The target is nicotinamide-nucleotide amidase from Pseudomonadota: MSESPEKIAQQIADGLLEAGLMLATAESCTGGWVAKVLTDIAGSSEWFDRGFVTYSNTAKQEMLGVREQTLSEQGAVSEAVVKEMVVGALASSGASLALSVSGIAGPGGGSLEKPVGTVWFAWQRTGGPVQAACHHFSGDRDSVRRQAVIVALKGVLALL

The starting minibinder is: SEEARQEAKRERMKEASLTMLNWALEDVESAKAKRDSGEISEEKAEAKFKEARDELRMLKRLARENEVSSEVIDYANDIEAYIN

Predicted complex (target, then binder):
């Protein structure tokens, strides 16, 4: 968890270019930070397709086709929702890989079942299974979001 | 080649869209069953059908705009017919 996000992003860029693949991102709590780190790399348009920032439940539904039933039953911060987000990102973009992130950065919004710092992730390479993970980060809002960016990027790298 | 890259993109969109269509069909089937058993009201079932129709409309639009296989549009139309 101590590697710089810039170094991870460069490894992602190298892998995507070598394989001729395109990446799309679907972010909620990270607010576009994953896409920002990726696009900081000059020439990223050759391997980065687009970023979706779906901060509201309505946006998740309208942009990514996340189902209303899933949101109402499981909540936006859930395995089911991030899996639907990542599939929706692939459907809307035609990218080769996608990631999704939804979580509770705080200081409010947590519960006993999903405390502040709870962040769900999903990744999918077209043709493969949807992979998902949940992390419970400590720290303030900025720290939770920063840690989530790193985990999201590492999951992409693992699929290359 | 550019032609090959565009065909691969269309195939990726098709695969993801078919997954989402399967989910929409599952939701419609579930809503019908729950309505028929009395677990949910007619009003709540109609709301679920509306959500499914919105999803189908979105997926058909994406398919048309990107020249994705007519299989996506046909399946979406079949699900719409099943709702009614």
């Amino acid at each position: 968890m101590s590697e710089s996000p810039e170094k991870i992003a460069q490894q992602i860029a190298d892998g995507l270019l070598e394989a001729g693949l395109m990446l799309a991102t679907a972010e909620s709590c990270t607010g576009g930070w994953v896409a920002k780190v990726l696009t900081d790399i000059a020439g990223s348009s050759e391997w980065f397709d687009r970023g979706f920032v779906t901060y509201s439940n309505t946006a998740k539904q309208e942009m990514l086709g996340v189902r209303e039933q899933t949101l109402s039953e499981q909540g936006a911060v859930s395995e089911a929702v991030v899996k639907e987000m990542v599939v929706g990102a692939l459907a809307s973009s035609g990218a080769s890989l996608a990631l999704s992130v939804s979580g509770i950065a705080g200081p409010g919004g947590g519960s006993l079942e999903k405390p502040v710092g709870t962040v769900w992730f999903a990744w999918q390479r077209t043709g493969g299974p949807v992979q998902a993970a949940c992390h419970h980060f400590s720290g303030d809002r900025d720290s939770v979001r920063r840690q989530a960016v790193i985990v999201a990027l590492k999951g992409v790298l693992a699929l290359l | 080649s550019e032609e090959a890259r565009q065909e691969a993109k269309r195939e990726r969109m098709k695969e993801a869209s078919l997954t989402m269509l399967n989910w929409a069909l599952e939701d419609v089937e579930s809503a019908k069953a729950k309505r028929d058993s009395g677990e949910i009201s007619e009003e709540k079932a109609e709301a679920k059908f509306k959500e499914a129709r919105d999803e189908l409309r979105m997926l058909k639009r994406l398919a048309r705009e990107n020249e994705v296989s007519s299989e996506v549009i046909d399946y979406a139309n079949d699900i719409e017919a099943y709702i009614n």

All structures and binding effects described here are computed predictions, and none has been measured.

If M20Q were made, would you expect a stronger or weaker binder? Far weaker, by prediction. The binder's Met20, on helix 1, rests against target Gly65, Val87 and Gly88, whereas the glutamine mutant cannot be placed reliably on the target. A polar amide probably suits this nonpolar patch poorly. The starting design remains the template, the best design so far, on which the next mutant is built.

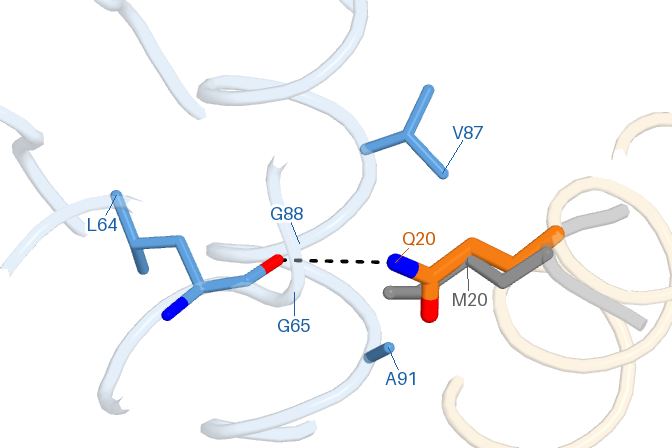
M20Q near target Gly65, Val87 and Gly88, with the old side chain gray, the new one orange and target residues blue. Each close-up shows one of several predicted models, with close polar atoms joined by dashes; the description keeps to bonds found in a majority of the models.

Does E55I turn this into a better or a worse binder? A better one, as modelled, and it becomes the template. Glu55 on helix 2 lies against target Gly65, while isoleucine only grazes Gly65 and Arg67, which hardly explains the gain. The benefit may be indirect, since binder Glu51 now meets target Arg67 and hydrogen-bonds to the Glu68 backbone.

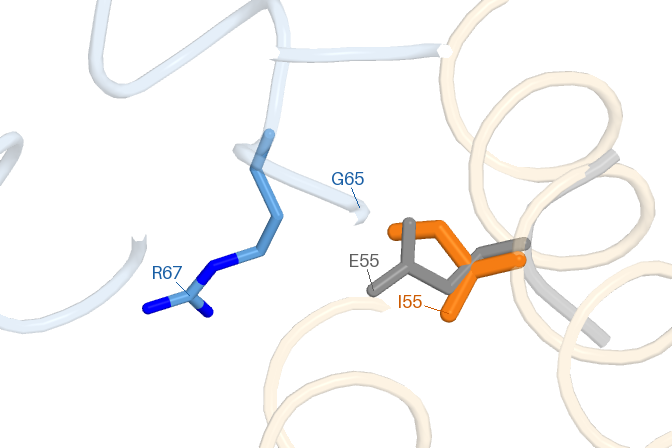
E55I beside target Gly65 and Arg67.

How does the A16N mutant bind compared with the template? It is predicted to bind far more weakly. Asparagine keeps alanine's contacts with target Leu90 and Ala91, reaches Val87 and hydrogen-bonds to Gln124. Burying a larger, polar group among nonpolar side chains likely costs more than that bond repays.

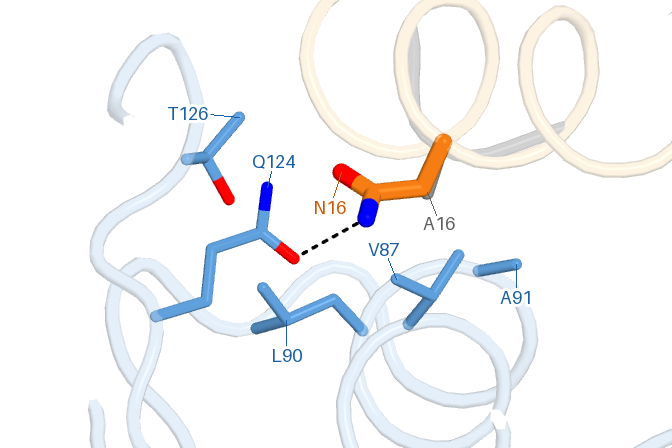
A16N among target Val87, Leu90, Ala91 and Gln124.

Does R12N+E51D still hold onto the target as well as before? Yes, and even better in the prediction, so both replacements enter the template. Asn12 keeps arginine's hydrogen bonds to the backbone of target Gly94 and Ala95, though it no longer touches Ser96. Asp51 keeps glutamate's bond to the backbone of target Glu68 and adds one to that of Gln69, while binder Lys48 gains a salt bridge with target Glu73. Shorter side chains may fit these backbone sites well, but neither replacement can be credited alone.

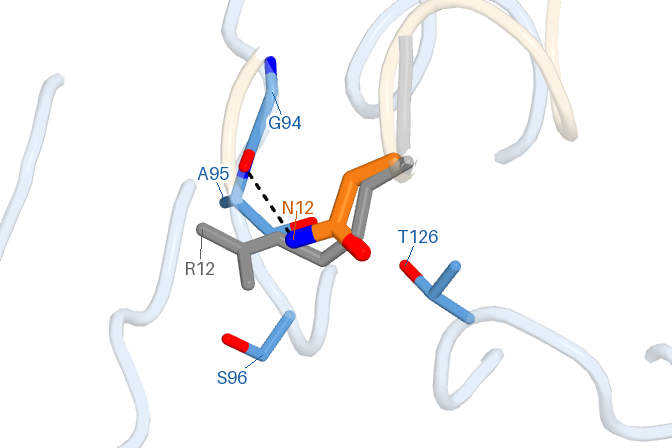
R12N beside target Gly94, Ala95, Ser96 and Thr126.

Does binding rise after A47E+M58R? No, predicted binding falls. Glu47 loses alanine's contact with target Gln69. Arg58 stays against target Leu64 and Gly65, as methionine does, and adds hydrogen bonds to Ser92 and the backbone of Glu62 and Met63, but binder Leu62 parts from target Ser92. Partly burying a charge may outweigh the new bonds, though either replacement could be responsible.

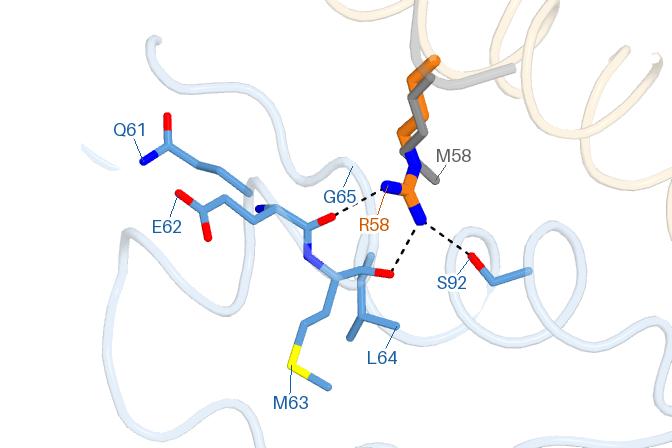
M58R near target Glu62, Met63, Leu64, Gly65 and Ser92.

Is M20R an improvement over the template? No, it is modelled as a large step backward. Arginine retains methionine's contact with target Val87, loses Gly65 and Gly88, and brings positive charge near Arg67. Binder Asn12, Thr19 and Trp23 also lose contacts. Together with M20Q, this suggests that position 20 needs a nonpolar side chain.

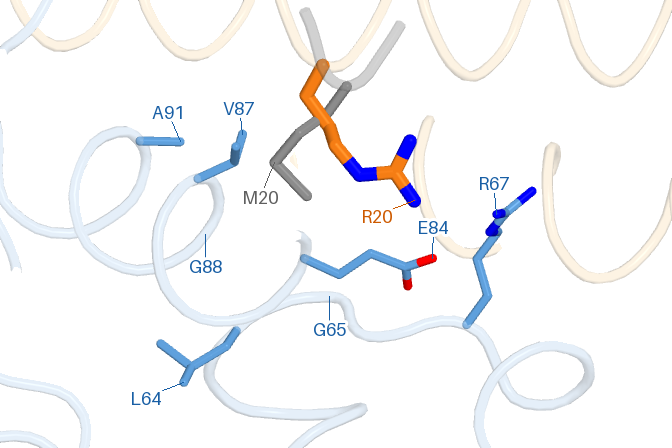
M20R near target Gly65, Arg67, Val87 and Gly88.

If D27G were made, would you call the result a stronger or weaker binder? Neither; its computed binding is comparable, and the template stays. Glycine gives up aspartate's salt bridge with target Arg67, while binder Trp23 trades its packing against Arg67 for a backbone hydrogen bond. The bridge appears dispensable, perhaps because water competes for both charges.

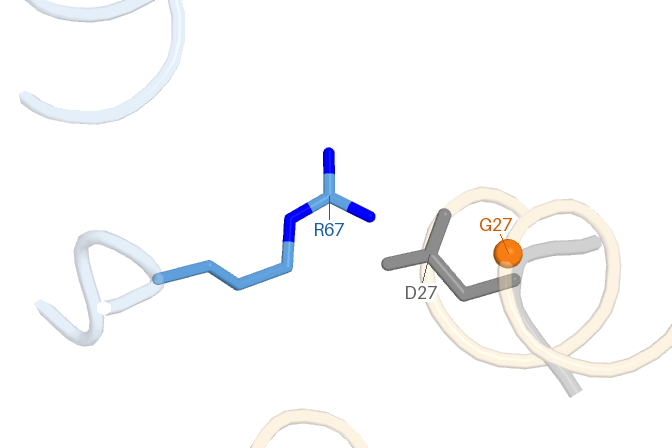
D27G beside target Arg67.

Would you say T19W+D51T makes a better or a worse binder? A much worse one, according to the prediction. Trp19 keeps threonine's contact with target Val87 and extends to Val130. Thr51 still touches target Arg67 but lacks aspartate's bonds to the Glu68 and Gln69 backbone. Crowding by the bulky ring or the loss of those bonds could contribute, and this mutant cannot separate them.

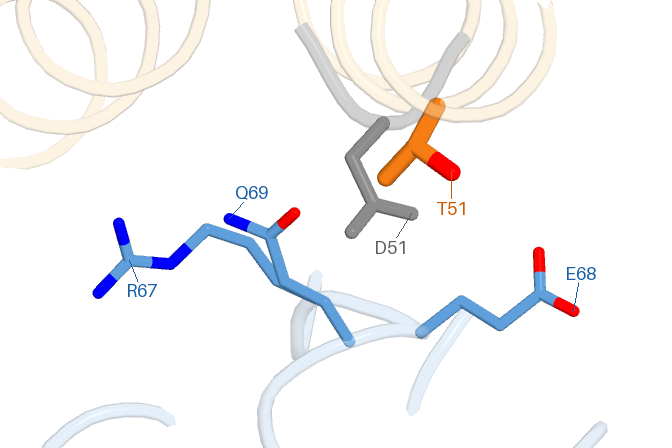
D51T beside target Arg67, Glu68 and Gln69.

How does W23E+M58Y compare with the template? It is expected to bind much more weakly. Trp23 spreads across target Arg67, Glu84 and Val87, whereas glutamate offers only a salt bridge to Arg67. Tyr58 preserves methionine's contacts and adds a hydrogen bond to the backbone of target Met63. Losing the broad ring seems the likelier cause, as nearby binder Thr19 and Met20 also shed contacts, but the tyrosine may share the blame.

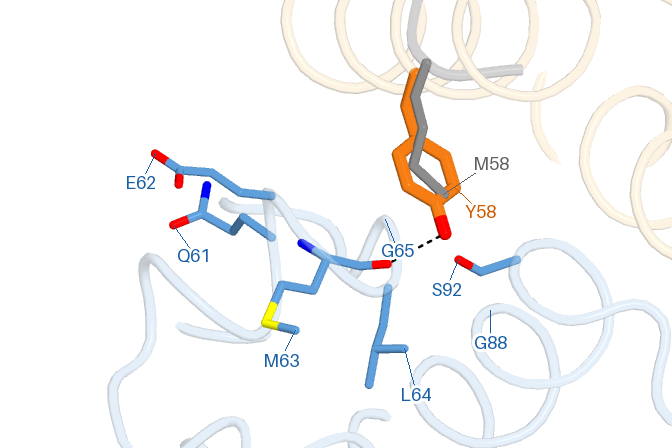
M58Y near target Met63, Leu64 and Gly65.

Does E15Y+S17M hold onto the target as well as the template does? Yes, about as well in the model, and neither replacement is kept. Tyr15 touches target Thr126, as glutamate does, and adds Gly127. Met17, like serine, only brushes target Ala91. Both positions probably lie too near the rim for extra bulk to help.

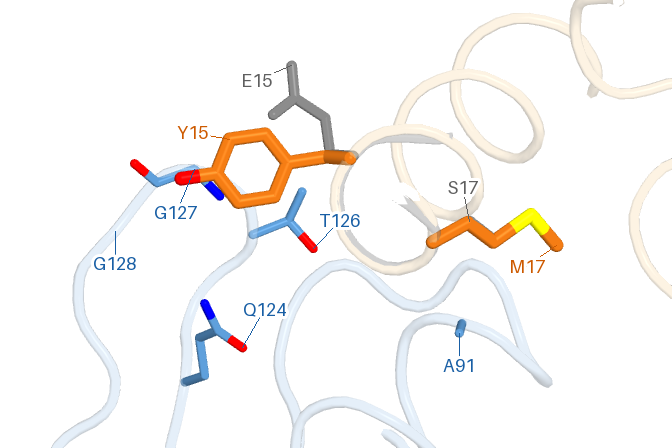
E15Y+S17M near target Ala91, Thr126 and Gly127.

Does binding rise after K9G+D51E? No, it is predicted to fall. Gly9 removes a positive charge near target Arg50 but gives up most of lysine's contact with Gly94. Glu51 loses aspartate's bond to the target's Gln69 backbone, and binder Lys48 loses its bridge to target Glu73. Glycine may also loosen helix 1, so the cause remains uncertain.

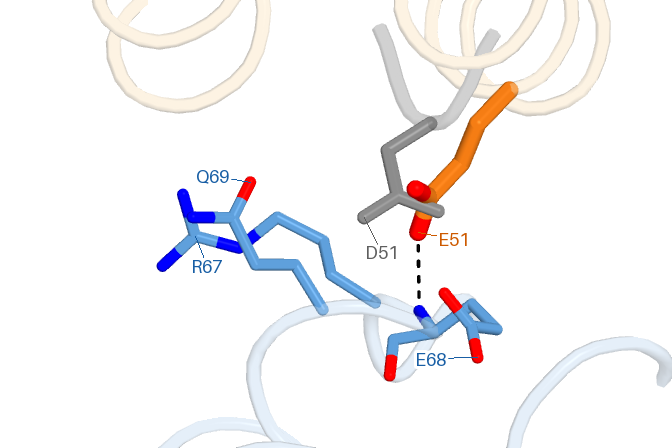
D51E beside target Arg67, Glu68 and Gln69.

Is L59M an improvement for binding the target? No, it is on par by prediction, and the template is unchanged. Leu59 only skims target Ala91, and methionine makes no lasting contact, so this conservative replacement seems to have little to disturb.

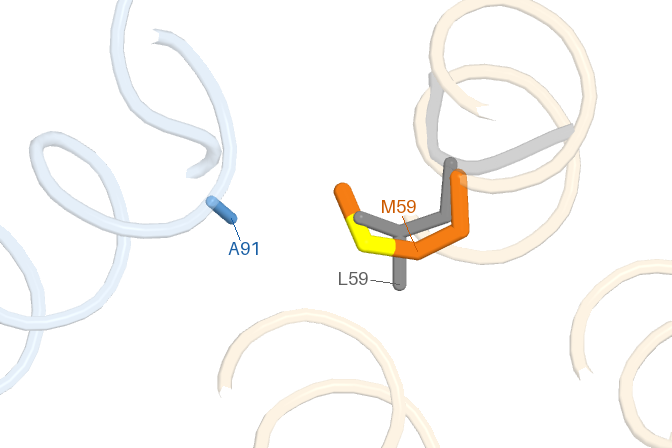
L59M near target Ala91.

If W23F+D51L were made, would the binder be stronger or weaker? Far weaker, as computed. Phe23 keeps tryptophan's contact with target Arg67 but loses Glu84 and Val87. Leu51 touches target Glu68 without aspartate's hydrogen bonds, and binder Lys48 and Lys50 lose their salt bridges. The result fits a need for a broad ring at position 23, although that replacement again comes paired with another.

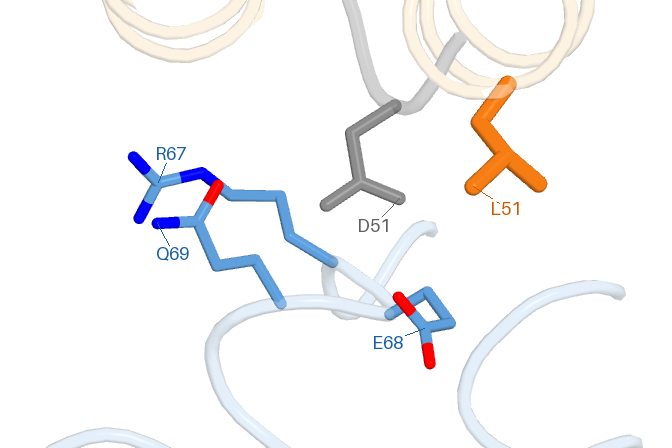
D51L beside target Arg67, Glu68 and Gln69.

Does A47S+D51A give a better or a worse binder? Neither; predicted binding stays comparable, and the template stands. Ser47 loses alanine's contact with target Gln69, and Ala51 merely grazes Glu68, without aspartate's bonds to the target backbone. Those bonds therefore seem optional, which points toward T19W and W23F in the earlier large losses, though threonine or leucine at position 51 could carry its own cost.

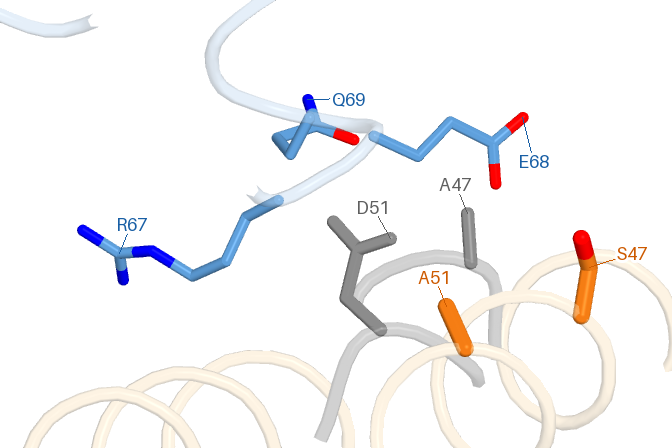
A47S+D51A near target Arg67, Glu68 and Gln69.

How does N12L bind relative to the template? More weakly, the prediction says. Leucine keeps asparagine's contacts with target Gly94 and Thr126 and adds Ser96, but its side chain cannot hydrogen-bond to the Gly94 and Ala95 backbone. Arginine and asparagine both make those bonds, so their loss is the likely cause.

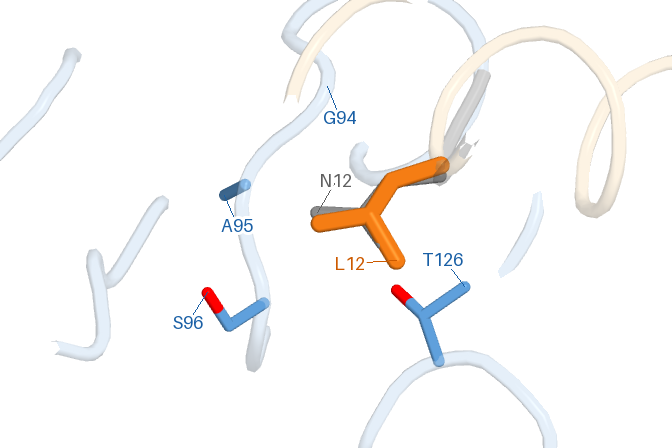
N12L beside target Gly94, Ala95, Ser96 and Thr126.

Which design is best overall? It carries R12N+E51D+E55I and is predicted to bind far better than the start, with a confidently modelled interface.

Its sequence is: SEEARQEAKRENMKEASLTMLNWALEDVESAKAKRDSGEISEEKAEAKFKDARDILRMLKRLARENEVSSEVIDYANDIEAYIN

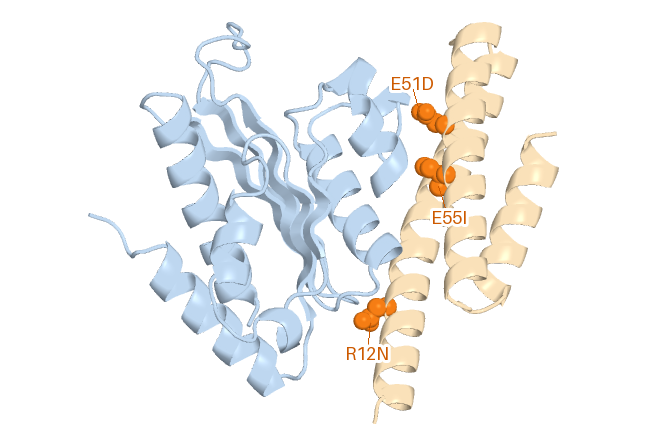
The final complex, with the target pale blue, the binder pale orange and the R12N+E51D+E55I side chains as orange spheres.

What does this target want from a binder? The predictions favor a largely nonpolar face on helix 1 against target Val87, Gly88, Leu90 and Ala91, with a small alanine at binder position 16 and methionine at 20. Paired replacements also suggest keeping a modest side chain at 19 and tryptophan at 23. Position 12 does best with a side chain that hydrogen-bonds to the target's Gly94 and Ala95 backbone. On helix 2, isoleucine is favored over glutamate at 55, and a short residue, aspartate or alanine, appears to suit 51. Binder positions 15, 17, 27 and 59 tolerate the replacements tried.

The predictions argue against polar or charged replacements in the nonpolar center, against leucine at 12 and, less certainly, against arginine or tyrosine at 58. In these models, an extra hydrogen bond or salt bridge does not by itself make a better binder.